# Mutating an antibody Fv against a DUF255 domain-containing protein

Target, a DUF255 domain-containing protein: MRKLLLIALLATLSFAQSYKDFARDYGYETVYSVAFAKAKKEKKPILMVQVTNYCPWCRKLEKKVLAKEKINTDIHKRFIPLIVNREEAVLPKRFTTPIVPVTYIIDYKDDTKFTKIMGYKNKKDFAHLIK

Starting Fv, with heavy (HC) and light (LC) chains each numbered sequentially: VH: EVQLVQSGAEVKKPGESLRISCKGSGYTFTDYTIEWVRQMPGKGLEWMGDIQPHYSEITYSPSFQGHVTISADKSISTAYLQWSSLKASDTAMYYCARSGPGLKRGFDYWGQGTLVTVSS VL: DIVMTQTPLSLPVTPGEPASISCKSSQSLLDGNGIINQLTWYLQKPGQSPQLLIYWASNRFSGVPDRFSGSGSGTDFTLKISRVEAEDVGVYYCQNIRSYPFTFGQGTKLEIK

All structures and binding effects here are computed predictions, not measurements.

## Candidate 1

Is combining HC G102F, LC D31Y and LC I35Q favourable for binding?

Prediction: No, it is strongly unfavourable. In the starting design, HC G102 in CDR-H3 makes a backbone-to-backbone hydrogen bond with target A89. In CDR-L1, LC D31 forms a salt bridge with target R86, and LC I35 grazes target T52, N53 and Y54. The candidate cannot be placed reliably. Losing the charge opposite R86 may contribute, but the three effects cannot be separated. The starting design remains the current lead.

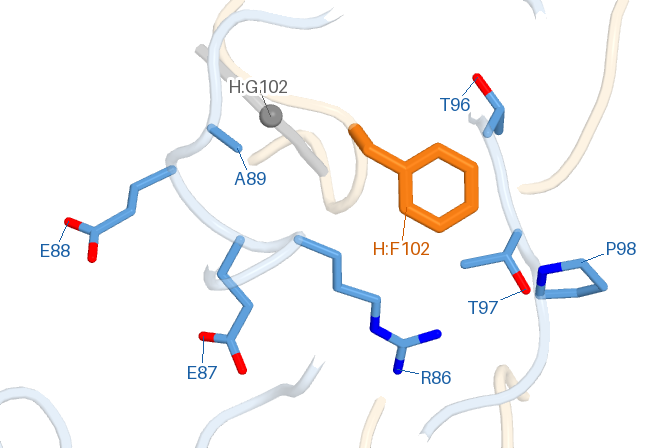
HC G102F overlaid on the earlier pose, with the old residue gray, the new one orange, and target residues, including R86, A89 and T96, blue. Dashes in these pictures mark polar contacts in a single prediction; only those that persist from model to model count as bonds in the text.

## Candidate 2

Are HC T30Y, E57W and G102H together expected to enhance or reduce affinity?

Prediction: They are expected to reduce it sharply. HC E57 in CDR-H2 lies against target P92 and K93, hydrogen-bonds with K93 and pairs with target R94. HC T30 in CDR-H1 only brushes target V90. No dependable pose emerges. Tryptophan removes a negative charge beside two basic residues, which is one plausible cause.

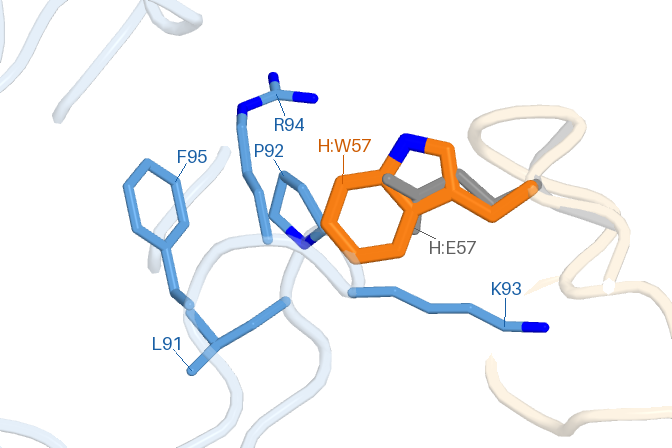
HC E57W overlaid on the earlier pose, with target P92, K93 and R94.

## Candidate 3

Would HC P101R with LC D31E and S99Q hurt the binder's grip?

Prediction: Yes, binding should weaken greatly. HC P101 in CDR-H3 rests against target E88 and V90, while LC S99 in CDR-L3 has no consistent contact. The new contacts are uncertain. Removing proline may loosen the loop, and the longer glutamate may pair less well with target R86.

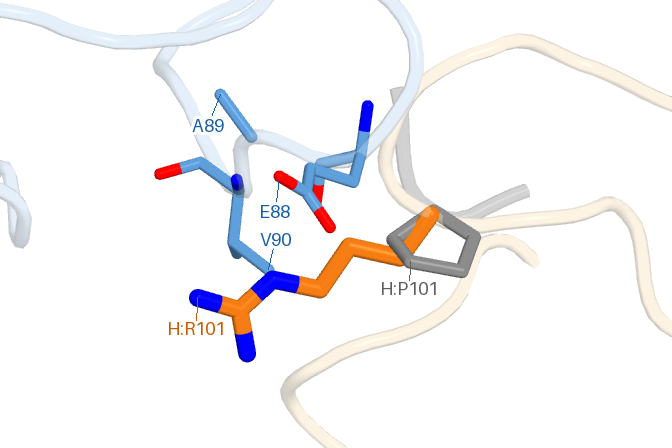
HC P101R overlaid on the earlier pose, with target E88, A89 and V90.

## Candidate 4

Does a candidate with HC T30Y, Y55L and E57D retain less affinity than the current lead?

Prediction: Yes, it is predicted to retain far less. HC Y55 in CDR-H2 nestles against target Y32, V90, L91 and P92, and hydrogen-bonds to the V90 backbone. Leucine may cover this hydrophobic patch less well than a flat ring, although no reliable pose shows this and the other mutations could contribute.

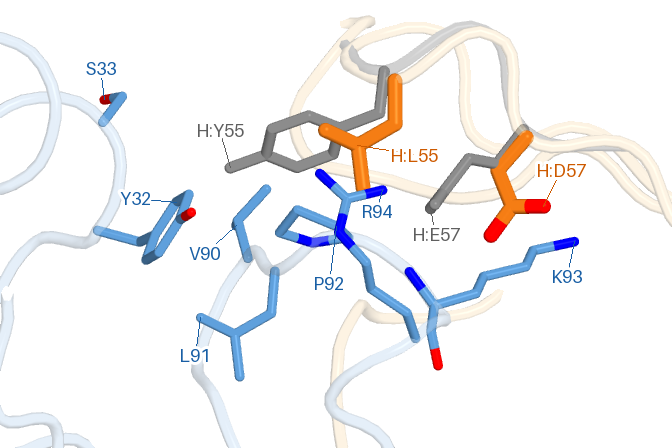
HC Y55L and E57D overlaid on the earlier pose, with target Y32, V90, P92 and K93.

## Candidate 5

Do HC E57W, HC G102L and LC N33Y improve binding?

Prediction: No, they make modelled binding much worse. LC N33 in CDR-L1 sits against target I99 and V100 and hydrogen-bonds to the V100 backbone. Tyrosine may be too long to reproduce that bond, and the acid at HC 57 is gone again. With the pose unresolved, no single mutation can be blamed.

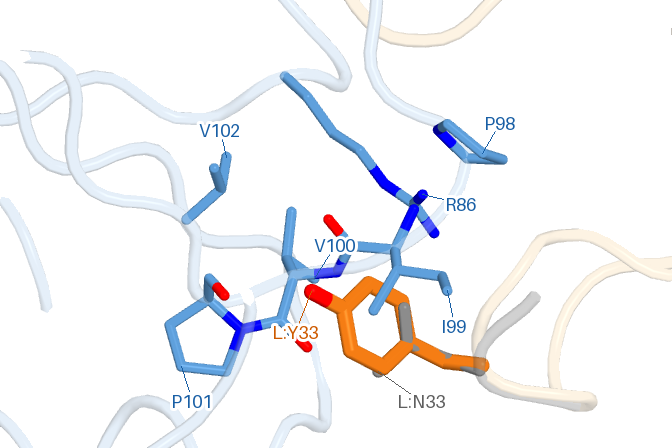
LC N33Y overlaid on the earlier pose, with target P98, I99 and V100.

## Candidate 6

Could you say whether HC G102T is favourable for binding?

Prediction: It is unfavourable. Glycine's backbone bonds to target A89, whereas the threonine version has no trustworthy placement. Threonine branches close to the backbone and may disturb the loop shape that permits this bond.

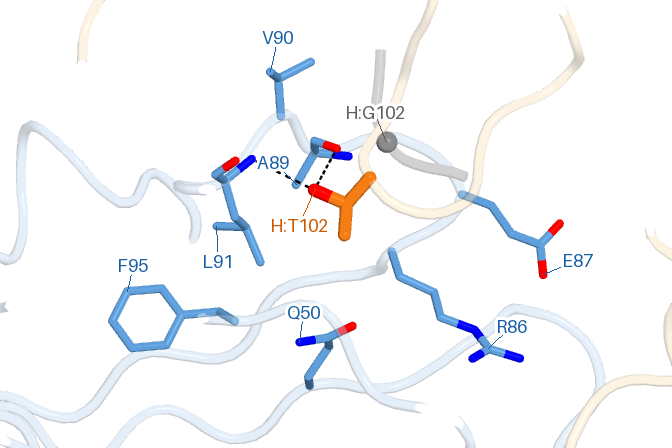
HC G102T with target Q50, R86, A89 and L91.

## Candidate 7

Is HC Y55N with LC W56I expected to enhance or reduce affinity?

Prediction: A large reduction is expected. Two aromatic rings disappear: HC Y55 from the patch around target V90, and LC W56 in CDR-L2 from its place against target E87. The replacements' contacts are unknown, but smaller side chains probably bury less surface, and polar asparagine seems ill suited to a hydrophobic patch.

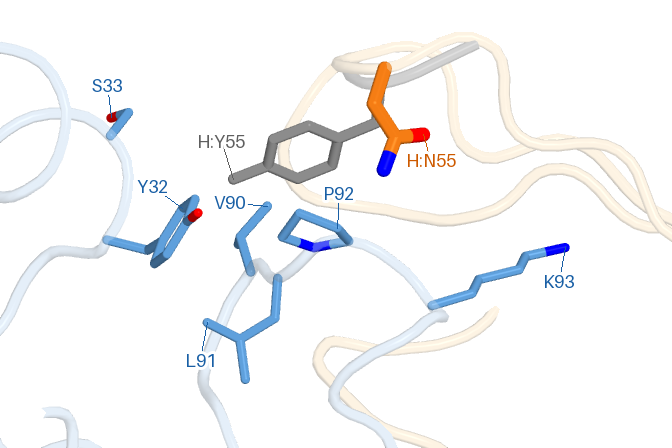
HC Y55N overlaid on the earlier pose, with target Y32, V90, L91 and P92.

## Candidate 8

Would HC E57Q hurt the binder's grip?

Prediction: Yes, it is predicted to weaken binding severely. Glutamate engages target K93 and R94, while glutamine, nearly the same shape but neutral, yields no convincing pose. Because this mutation comes alone, it suggests that negative charge matters beside this basic pair.

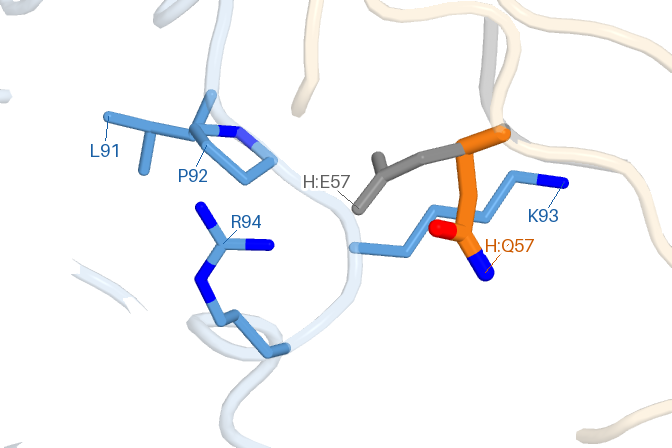
HC E57Q overlaid on the earlier pose, with target P92, K93 and R94.

## Candidate 9

Does the HC H54L candidate retain less affinity than the current lead?

Prediction: No, it is computed to hold more. This CDR-H2 position lies at the edge of the interface, where histidine skims target S33 and leucine instead skims target V90. A nonpolar side chain may suit that neighbour, but such faint contacts do not explain the gain. HC H54L is carried forward in the current lead.

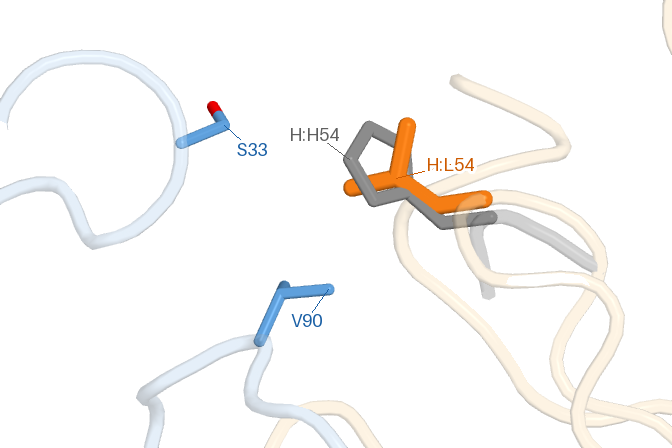
HC H54L with target S33 and V90.

## Candidate 10

Does HC R105K with LC D31T improve binding?

Prediction: No, predicted binding is far worse. In the current lead, HC R105 in CDR-H3 forms a salt bridge with target E87, and LC D31 forms one with target R86. The candidate finds no reliable placement. Threonine cannot keep its bridge, and lysine may lack arginine's reach, so either could be responsible.

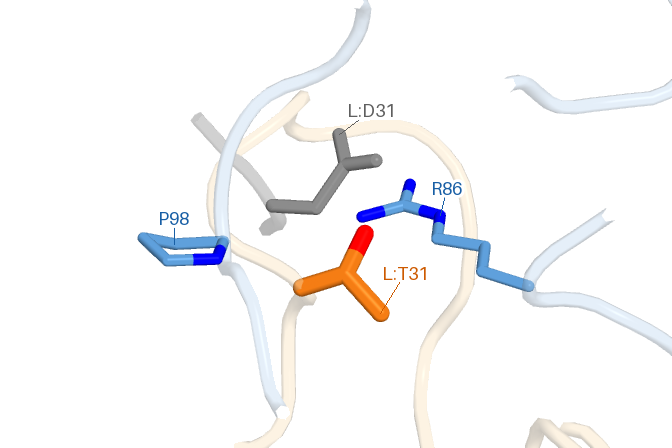
LC D31T with target R86 and P98.

## Candidate 11

Is HC Y55V with LC I36L a favourable change for binding?

Prediction: No, it is very unfavourable. LC I36 in CDR-L1 only grazes target R86 in the current lead, whereas HC Y55 covers the hydrophobic patch. Shrinking the ring to valine seems the likelier cause, though the mutations are untested separately and the new contacts are unclear.

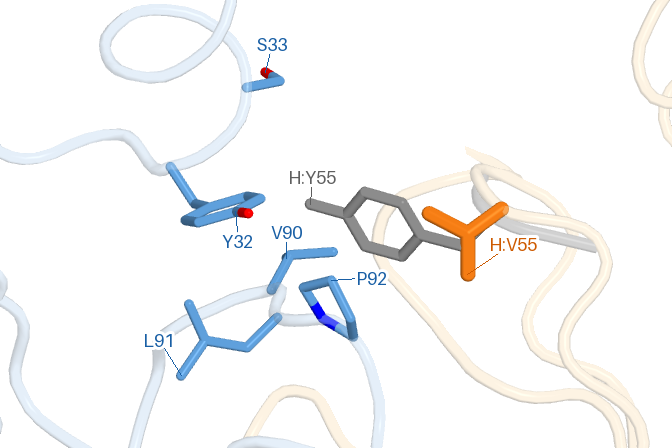
HC Y55V overlaid on the earlier pose, with target Y32, V90, L91 and P92.

## Candidate 12

Is HC G102R expected to enhance or reduce affinity?

Prediction: It is expected to reduce it greatly. The pose that holds glycine against target A89 is no longer predicted with confidence. Arginine may bring a positive charge too near target R86, or fit poorly beside nonpolar target L91.

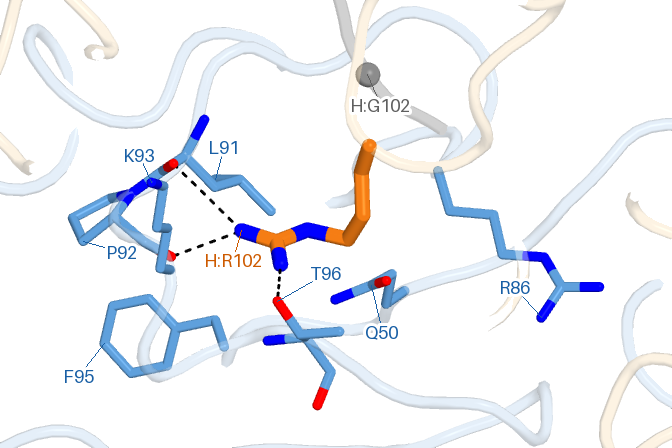
HC G102R with target Q50, R86, L91 and T96.

## Candidate 13

Would LC N33S and I35W hurt the binder's grip?

Prediction: Yes, modelled binding weakens. LC S33 loses asparagine's packing with target I99 and V100 and its hydrogen bond to V100, keeping only light contact with target R86 and P98. Neighbouring LC G32 also loses its backbone bond to P98. LC W35, like isoleucine before it, merely brushes target Y54. Serine may be too short to anchor the loop.

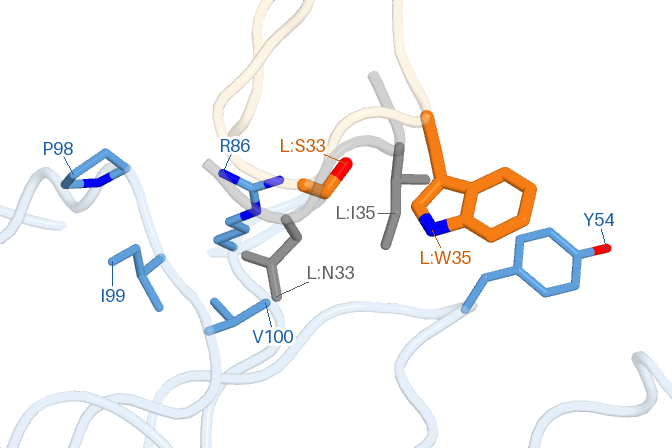
LC N33S and I35W with target Y54, P98, I99 and V100.

## Candidate 14

Does a candidate with HC Y55F and E57D retain less affinity than the current lead?

Prediction: No, it is predicted to hold more. HC F55 gives up the hydrogen bond to target V90 but still covers target Y32, V90, L91 and P92, suggesting that the ring matters more than the hydroxyl. HC D57 keeps its charge and its hydrogen bonds with target K93, but loses the P92 contact and the salt bridge with target R94, which therefore seems dispensable. These contacts do not explain the improvement, and neither mutation can take sole credit. Both join the current lead.

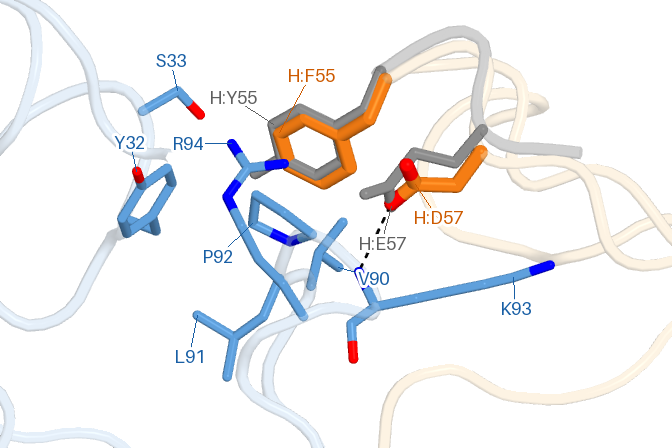
HC Y55F and E57D with target Y32, V90, P92, K93 and R94.

## Candidate 15

Do HC Q52L, HC G102Y and LC I35N improve binding?

Prediction: Yes, computed binding improves. HC Y102 trades the backbone bond with target A89 for packing against target Q50, R86, L91 and T96, plus hydrogen bonds to Q50 and the backbone of target T97. HC L52 in CDR-H2 settles against target V90, which glutamine only skimmed, while LC N35 makes less contact with target Y54 than isoleucine did.

Tyrosine's ring and polar tip may suit this mixed surface in a way that phenylalanine, histidine, leucine, threonine and arginine do not. However, only the last two are tested alone, and the accompanying mutations may contribute here. All three mutations are carried forward.

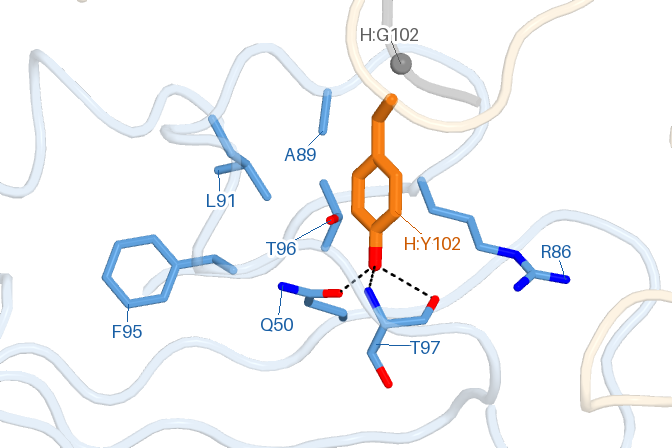
HC G102Y with target Q50, R86, L91, T96 and T97.

## What this target wants from a binder

The best design carries HC Q52L, H54L, Y55F, E57D and G102Y with LC I35N: VH: EVQLVQSGAEVKKPGESLRISCKGSGYTFTDYTIEWVRQMPGKGLEWMGDILPLFSDITYSPSFQGHVTISADKSISTAYLQWSSLKASDTAMYYCARSGPYLKRGFDYWGQGTLVTVSS VL: DIVMTQTPLSLPVTPGEPASISCKSSQSLLDGNGNINQLTWYLQKPGQSPQLLIYWASNRFSGVPDRFSGSGSGTDFTLKISRVEAEDVGVYYCQNIRSYPFTFGQGTKLEIK

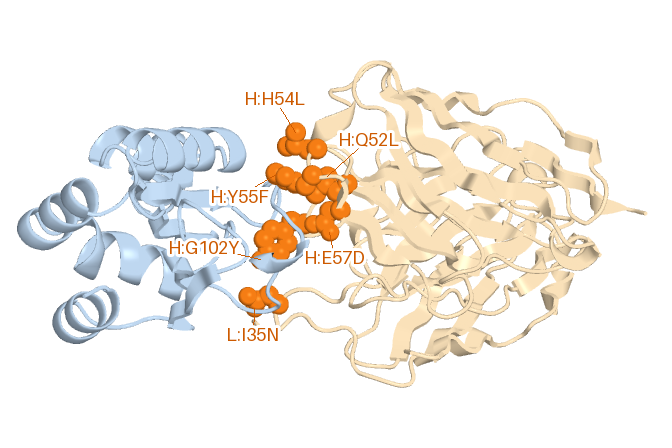
The whole final complex, with the target pale blue, the binder pale orange and side chains that differ from the start as orange spheres.

This design is predicted to bind far better than the starting one, with moderate confidence in its interface.

The predictions favour an aromatic ring at HC 55 over target Y32, V90, L91 and P92, with nonpolar HC L52 and P101 also against V90 and leucine at HC 54 nearby. They favour complementary charges: HC D50 and an acid at HC 57 by target K93, LC D31 opposite target R86, and HC R105 opposite target E87, where LC W56 also rests. The preferred design reaches target Q50 with tyrosine at HC 102, and holds the target's backbone through HC L103, LC G32 and LC N33.

The predictions argue against neutralising HC 57 or placing threonine or arginine at HC 102. Less certainly, because these mutations come in combinations, they also discourage removing the ring at HC 55 or replacing LC D31 or N33.